# Nanobody variants against a DUF2218 domain-containing protein

Our target is a DUF2218 domain-containing protein from Actinomycetes, or possibly a single domain of it, and our binder is a nanobody. Nothing here rests on a binding measurement: the structures and the outcomes are all computed.

The target sequence: MIESVATVTTDRPERYLKQLVSHLGREVDAEQSEDGHSGALIFSSGNCALSAEPGMLRLTARAQDDERLAAVETVVARHLVRFGEKDALVVVWSAAMEV

The starting nanobody: QVQLQESGGGLVQPGGSLRLSCAASGFPVDGWFLSWVRQAPGEGREWVSSIDVDDGGTYYADSVKGRFTIARDNVKNTLYLLMDSLKSDDTAVYYCARSLHPKYDFTSWGQGTQVTVSS

The site on the target is mostly helical. It offers two acids, Glu27 and Glu67, and three arginines, Arg68, Arg78 and Arg82, along with His79. Leu24, Ala71 and Val75 supply nonpolar surface, as does Phe43 on a strand, while loops contribute Val28, Ser44 and Ser45.

The starting nanobody meets this site with all three of its binding loops. In CDR1, Trp32 rests against target Glu27 and Phe33 against target Arg78. In CDR2, Asp52 and Asp54 form salt bridges with that same arginine, and Asp54 also reaches target Arg82. CDR3 engages the target's two acids, its two serines and much of the nonpolar surface. We make each variant from the best design so far and judge it against that design.

Variant 1. We begin with p.Trp32Phe in CDR1 and p.Thr107Val in CDR3, which together are predicted to stabilize the complex greatly. Both positions lie against target Glu27 before and after, one now with a smaller ring and the other with a methyl in place of a hydroxyl. Binder Asp54 loses its salt bridge to target Arg82, and binder Asp105 a backbone hydrogen bond to target Ser44. The contacts do not explain the gain, and we cannot credit either mutation alone. We carry both forward.

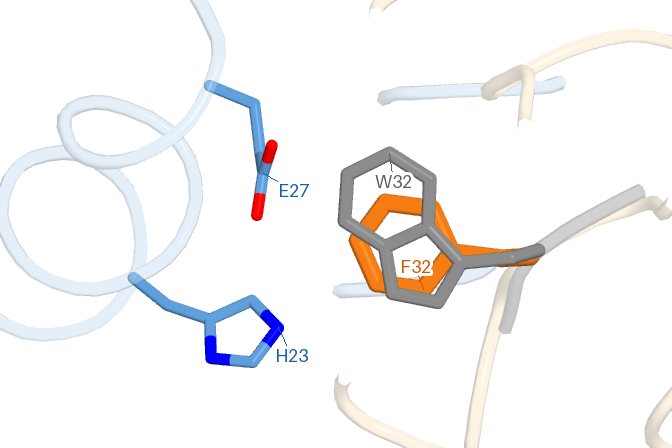
The p.Trp32Phe mutation beside target His23 and Glu27, with the old side chain in gray, the new one in orange and target residues in blue. Dashes in these pictures mark polar contacts in a single prediction; some don't hold up in repeat predictions, and the text doesn't count them.

Variant 2. In CDR3, p.Leu100Trp is expected to hurt badly. Leucine sits on target Phe43 and Val75, and tryptophan spreads further, onto the target's Leu24, Glu27, Val28 and His79. Meanwhile CDR1 trades contacts, gaining some but losing those of Gly31 with target Arg78 and Phe32 with target Glu27. The bulky ring probably shifts the binder, so touching more need not mean fitting better. We keep leucine.

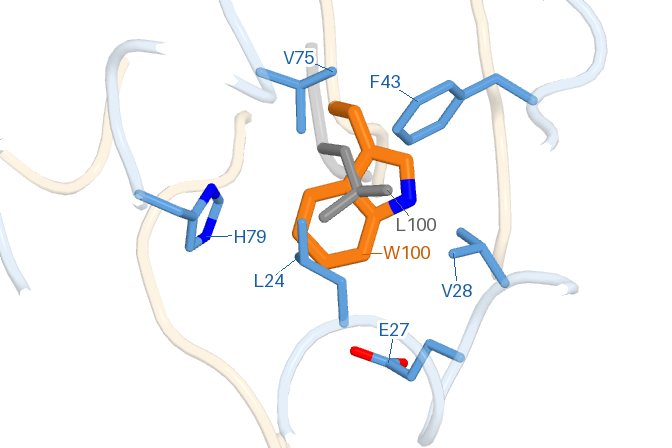
The p.Leu100Trp mutation among target Leu24, Glu27, Val28, Phe43, Val75 and His79.

Variant 3. Next come p.Asp54Glu in CDR2 and p.Tyr104Asn in CDR3, a pair predicted to destabilize the complex severely. The longer acid moves its salt bridge from target Arg78 to Arg82. Tyrosine covers target Ser45, Glu67, Arg68 and Ala71 and hydrogen-bonds to Glu67, whereas asparagine only grazes Ala71. Binder Asp105 also slips off target Phe43. The missing ring is a plausible cause, though this pair cannot settle that. Neither mutation stays.

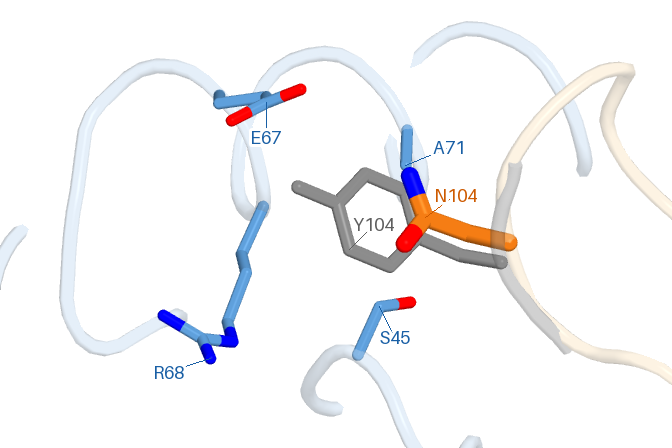
The p.Tyr104Asn mutation with target Ser45, Glu67, Arg68 and Ala71.

Variant 4. With p.Gly31Gln in CDR1, predicted stability is about the same. Glycine uses its backbone to hydrogen-bond with target Arg78 and His79, while glutamine leans on target His79 and Arg82. Binder Asp54 regains its bridge to that last arginine, but binder Phe32 and Val107 leave target Glu27. Gains and losses seem to cancel, and glycine remains.

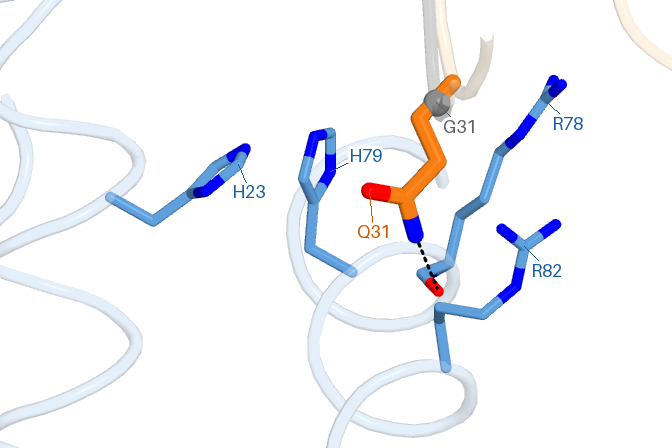
The p.Gly31Gln mutation near target His23, Arg78, His79 and Arg82.

Variant 5. Two CDR3 mutations, p.Arg98Ser and p.Leu100Ile, are expected to hurt a great deal. In the best design so far, Arg98 forms a salt bridge with target Glu27, and Leu100 covers target Phe43 and Val75. The variant cannot be placed reliably on the target, so we have no new contacts to read. Serine removes the charge and isoleucine branches closer to the backbone; either could matter. We drop both.

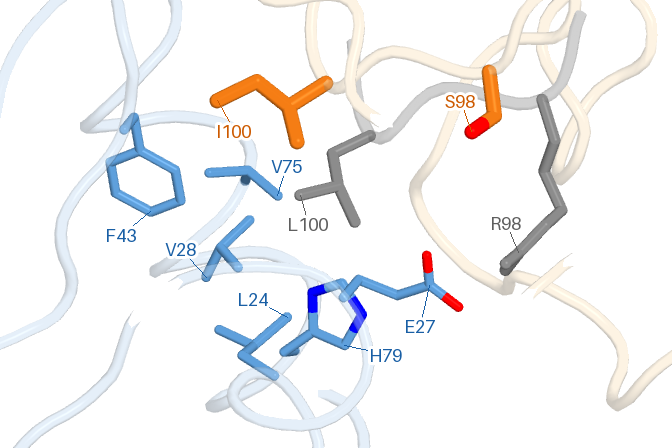
The p.Arg98Ser and p.Leu100Ile mutations with target Leu24, Glu27, Val28, Phe43, Val75 and His79.

Variant 6. Combining p.Asp52Lys in CDR2 with p.Tyr104His in CDR3 is predicted to destabilize the complex sharply. Again the binding arrangement is uncertain, so we reason from the old contacts. Lysine puts a positive charge where aspartate pairs with target Arg78, inviting repulsion. Histidine may be too short to reproduce tyrosine's packing and its hydrogen bond to target Glu67. Both are set aside.

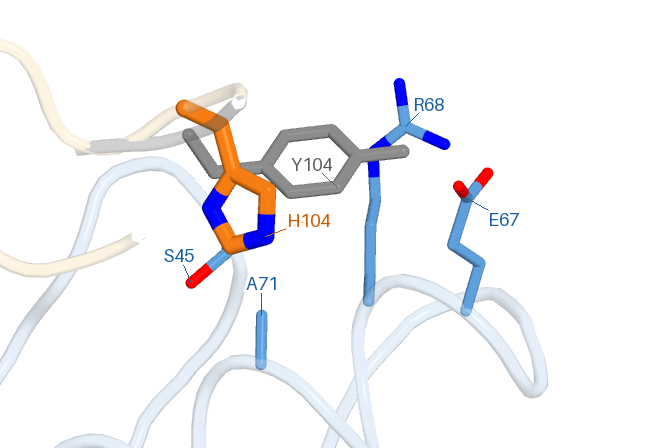
The p.Tyr104His mutation, laid onto the earlier design's pose, with target Ser45, Glu67, Arg68 and Ala71.

Variant 7. Now take p.Arg98Lys and p.Leu100Thr in CDR3: they are expected to hurt severely. No dependable model of the complex emerges. Lysine keeps the charge facing target Glu27 but lacks arginine's reach and forked hydrogen-bonding tip. Threonine offers target Phe43 and Val75 a shorter, more polar partner than leucine. Retaining the positive charge is evidently not enough in this pair, and Arg98 and Leu100 stay.

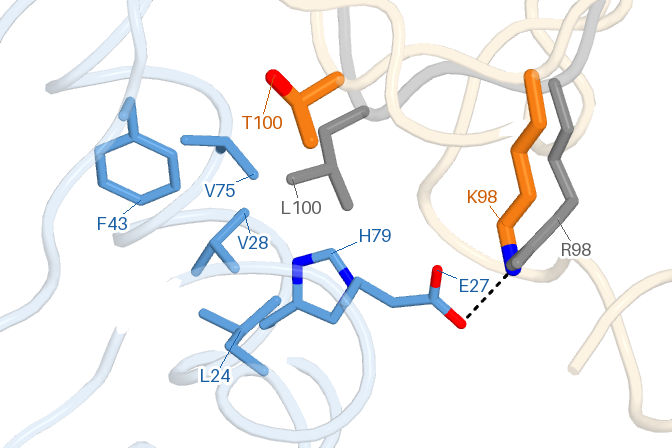
The p.Arg98Lys and p.Leu100Thr mutations with target Leu24, Glu27, Val28, Phe43, Val75 and His79.

Variant 8. In CDR2, p.Val53Leu is predicted to stabilize the complex. Neither valine nor leucine makes lasting contact with the target, but the neighboring binder Asp54 now bridges to target Arg82 as well as Arg78. Leucine may act indirectly, adjusting the loop so that its acid reaches both arginines. It joins the best design so far.

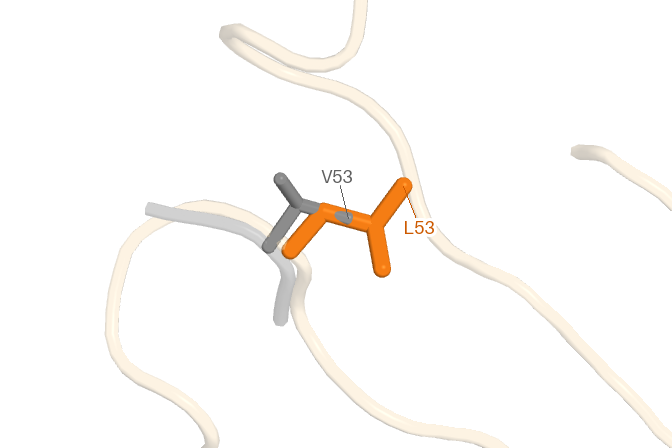
The p.Val53Leu mutation, with no target residue close enough to be drawn.

Variant 9. Back in CDR1, p.Gly31Thr is expected to hurt. Threonine keeps glycine's backbone hydrogen bond to target Arg78, adds a hydrogen bond to target His79, and touches both that histidine and target Arg82. These contacts do not account for the loss. Perhaps a side chain branched next to the backbone strains the loop in a way that glutamine does not. We stay with glycine.

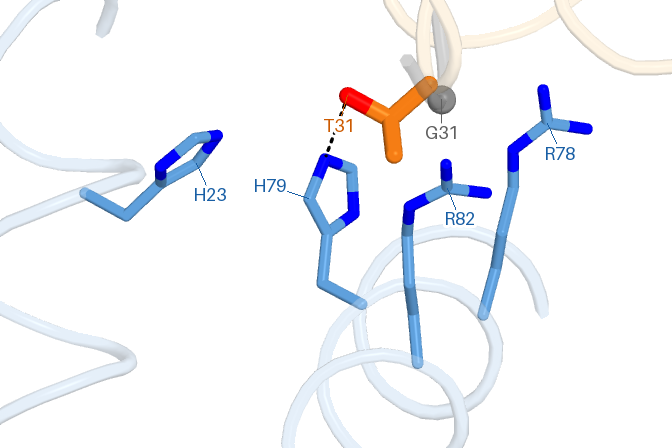
The p.Gly31Thr mutation near target His23, Arg78, His79 and Arg82.

Variant 10. On its own, p.Asp54Glu in CDR2 is expected neither to help nor to hurt appreciably. Glutamate keeps the salt bridges to target Arg78 and Arg82 and adds packing against Arg78, while binder Gly31 loses its hydrogen bond to that residue. Either acid seems to serve, and we retain aspartate. This points to p.Tyr104Asn as the trouble in variant 3, although the background now includes Leu53.

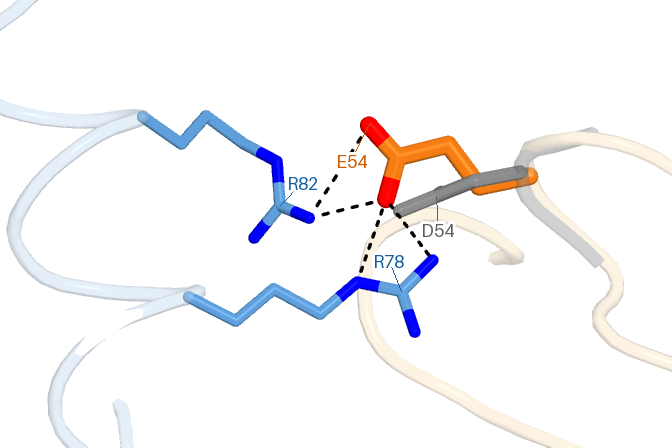
The p.Asp54Glu mutation beside target Arg78 and Arg82.

Variant 11. Together, p.Asp30Pro in CDR1 and p.Pro102Phe in CDR3 are expected to help. Proline stays against target Arg82 but gives up aspartate's salt bridge to it. Position 102 has no persistent target contact either way, though the adjacent binder Lys103 gains packing against target Glu67. Adding one proline and removing another could alter the shapes both loops prefer, but we cannot divide the credit. Both go forward.

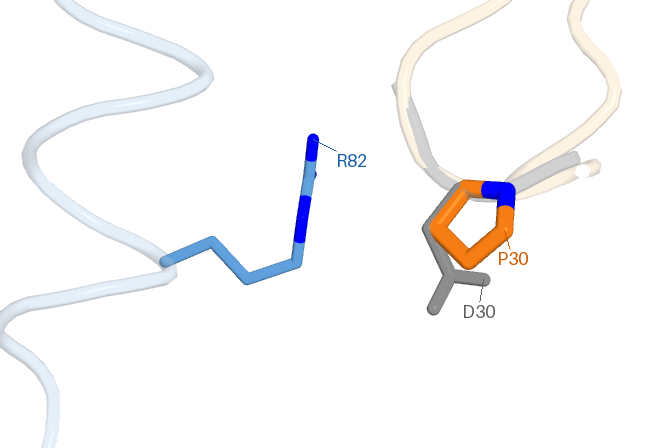
The p.Asp30Pro mutation beside target Arg82.

Variant 12. Within CDR3, p.His101Met and p.Tyr104Asn are predicted to destabilize the complex greatly. Methionine extends histidine's contact with target Ala71 to the target's Thr74 and Val75. Asparagine, however, merely brushes target Ser45 and Glu67, and binder Lys103 loses its packing on that glutamate. Whatever methionine offers, it apparently cannot make up for tyrosine's broad footprint and hydrogen bond. We take neither.

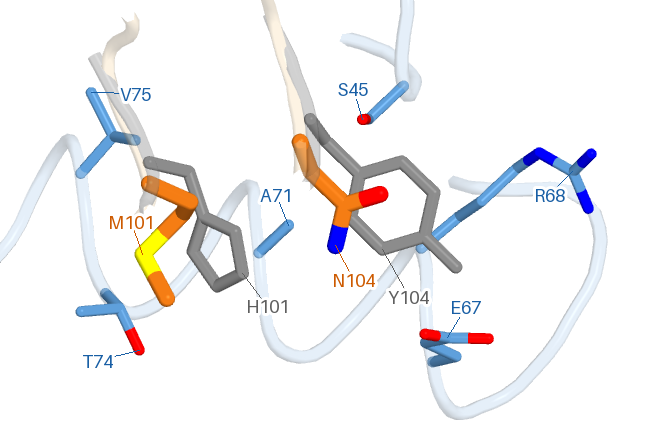
The p.His101Met and p.Tyr104Asn mutations with target Ser45, Glu67, Arg68, Ala71, Thr74 and Val75.

Variant 13. The single CDR1 mutation p.Phe33Gln is expected to hurt badly. Phenylalanine lies against target Arg78, and glutamine hardly reaches it. An aromatic face suits arginine's flat, charged group and its hydrocarbon stem, so the likely lesson is that this arginine needs packing as well as nearby acids. Phe33 stays.

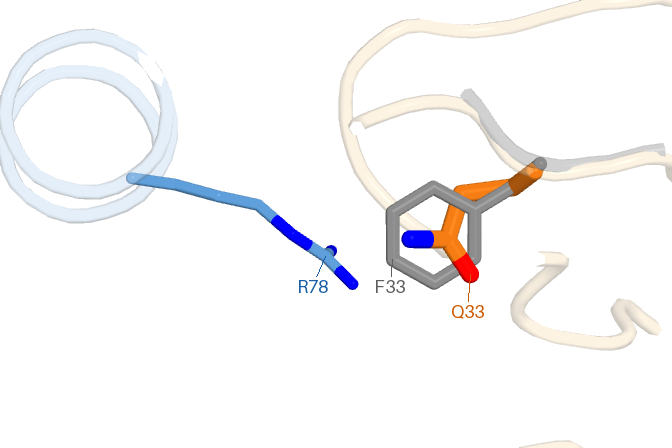
The p.Phe33Gln mutation beside target Arg78.

Variant 14. Pairing p.Pro30Glu in CDR1 with p.Tyr104Asp in CDR3 is predicted to destabilize the complex severely. Glutamate touches target Arg82 as proline does. Aspartate keeps contact with target Ser45 and hydrogen-bonds to target Ser44, which also gains a bond from the backbone of binder Asp105. But tyrosine's contacts with target Glu67, Arg68 and Ala71 vanish, and a short acid is probably a poor neighbor for that glutamate. We discard the pair.

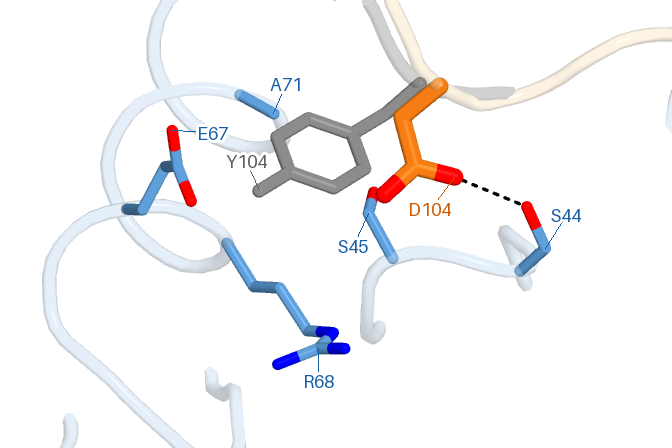
The p.Tyr104Asp mutation with target Ser44, Ser45, Glu67, Arg68 and Ala71.

Variant 15. We turn to p.Phe32Thr in CDR1 and p.Asp105Phe in CDR3, which are expected to hurt. Threonine loses the contact with target Glu27 and only skims target Arg78. At 105, phenylalanine exchanges aspartate's hydrogen bonds to target Ser44 and Ser45 for wider packing over the target's Phe43, Ser45, Ala71, Val72 and Val75. The added nonpolar contact seems not to repay the combined losses, and neither mutation is kept.

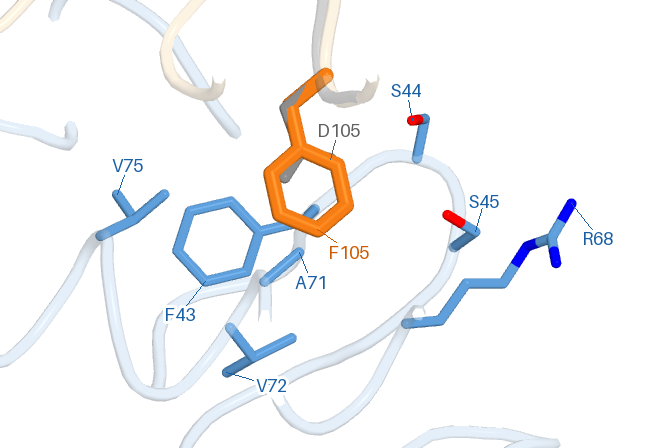
The p.Asp105Phe mutation among target Phe43, Ser44, Ser45, Arg68, Ala71, Val72 and Val75.

Variant 16. The adjacent CDR3 mutations p.Lys103Arg and p.Tyr104Arg are predicted to destabilize the complex sharply. Both arginines form salt bridges with target Glu67. Yet position 103 loses its packing there, position 104 loses tyrosine's other contacts, and binder Asp105 leaves target Phe43. Binder Arg104 also comes close to target Arg68, where like charges probably repel. We keep lysine and tyrosine.

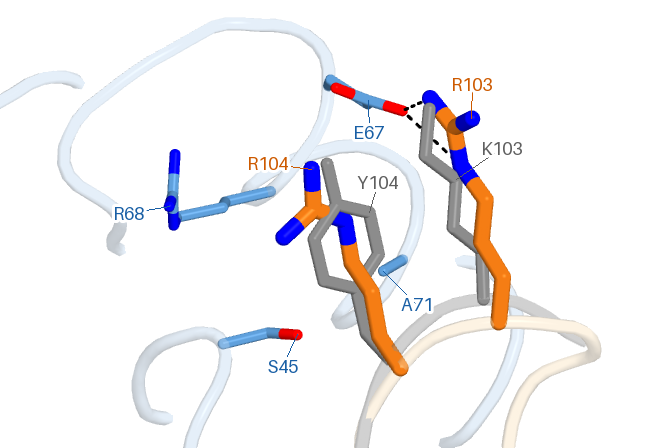
The p.Lys103Arg and p.Tyr104Arg mutations with target Ser45, Glu67, Arg68 and Ala71.

Variant 17. Taken alone, p.Pro30Glu in CDR1 leaves predicted stability essentially unchanged. Both side chains rest on target Arg82 without a salt bridge, so proline does not appear essential, though it remains in place. We can now infer that the large loss in variant 14 comes mainly from p.Tyr104Asp.

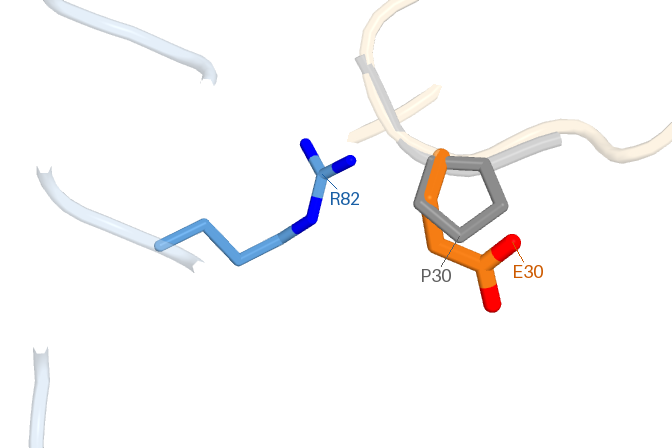
The p.Pro30Glu mutation beside target Arg82.

Variant 18. In CDR2, p.Asp52Trp is expected to hurt. Tryptophan lies against target Arg78 in place of aspartate's salt bridge, and binder Asp54 loses its own bridge to that arginine. Binder Pro30 leaves target Arg82, while binder Leu100 picks up contacts with target Leu24 and Arg78. Depriving the arginine of both acidic partners is the likely cost, and Asp52 stays.

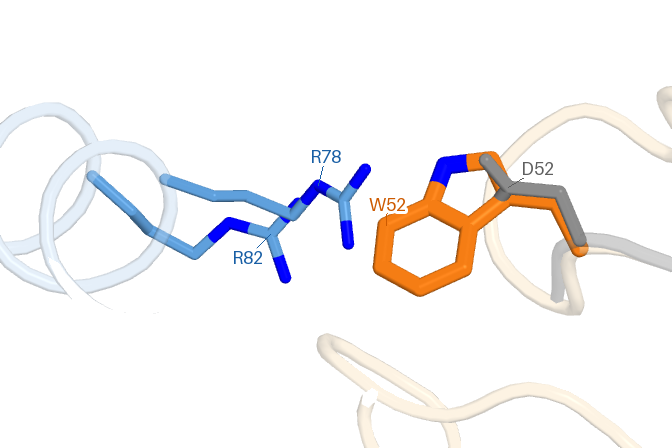
The p.Asp52Trp mutation beside target Arg78 and Arg82.

The best design overall is therefore variant 11, carrying p.Asp30Pro, p.Trp32Phe, p.Val53Leu, p.Pro102Phe and p.Thr107Val. Together these are predicted to stabilize the complex greatly relative to the start, and the interface is modelled with confidence.

Its sequence: QVQLQESGGGLVQPGGSLRLSCAASGFPVPGFFLSWVRQAPGEGREWVSSIDLDDGGTYYADSVKGRFTIARDNVKNTLYLLMDSLKSDDTAVYYCARSLHFKYDFVSWGQGTQVTVSS

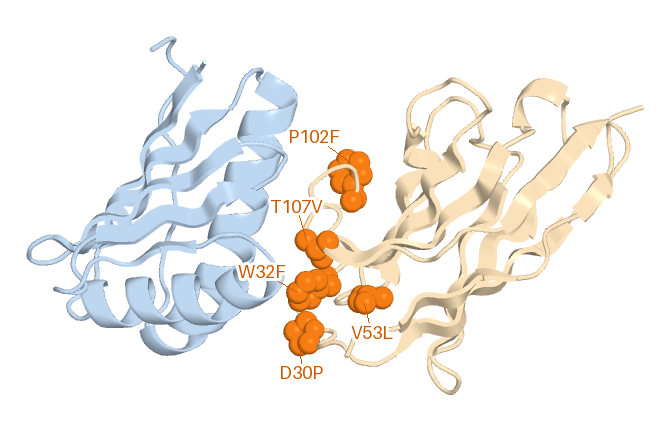
The whole final complex, with the target in pale blue, the binder in pale orange and the side chains that differ from the start as orange spheres.

So what does this target want from a binder? Around target Arg78 and Arg82, the predictions favor an aromatic ring backed by acids: Phe33, Asp52, and either aspartate or glutamate at binder position 54. Over target Phe43 and Val75, they favor the moderate nonpolar bulk of Leu100. Across target Ser45, Glu67, Arg68 and Ala71, they favor Tyr104. Every variant replacing it fares far worse, although each also carries a second mutation. On evidence from paired mutations only, they also favor keeping binder Arg98 and Lys103 opposite target Glu27 and Glu67, and binder Asp105 against the target's serines.

Around that core, the predictions prefer a binder with Phe32 and Val107 together, Leu53, and Pro30 with Phe102, so even residues without a lasting target contact deserve attention. They argue against tryptophan at binder position 52 or 100, threonine at 31, glutamine at 33, and smaller polar or charged replacements at 104. Above all, they discourage adding contacts at the expense of the packing and charge pairs already in place.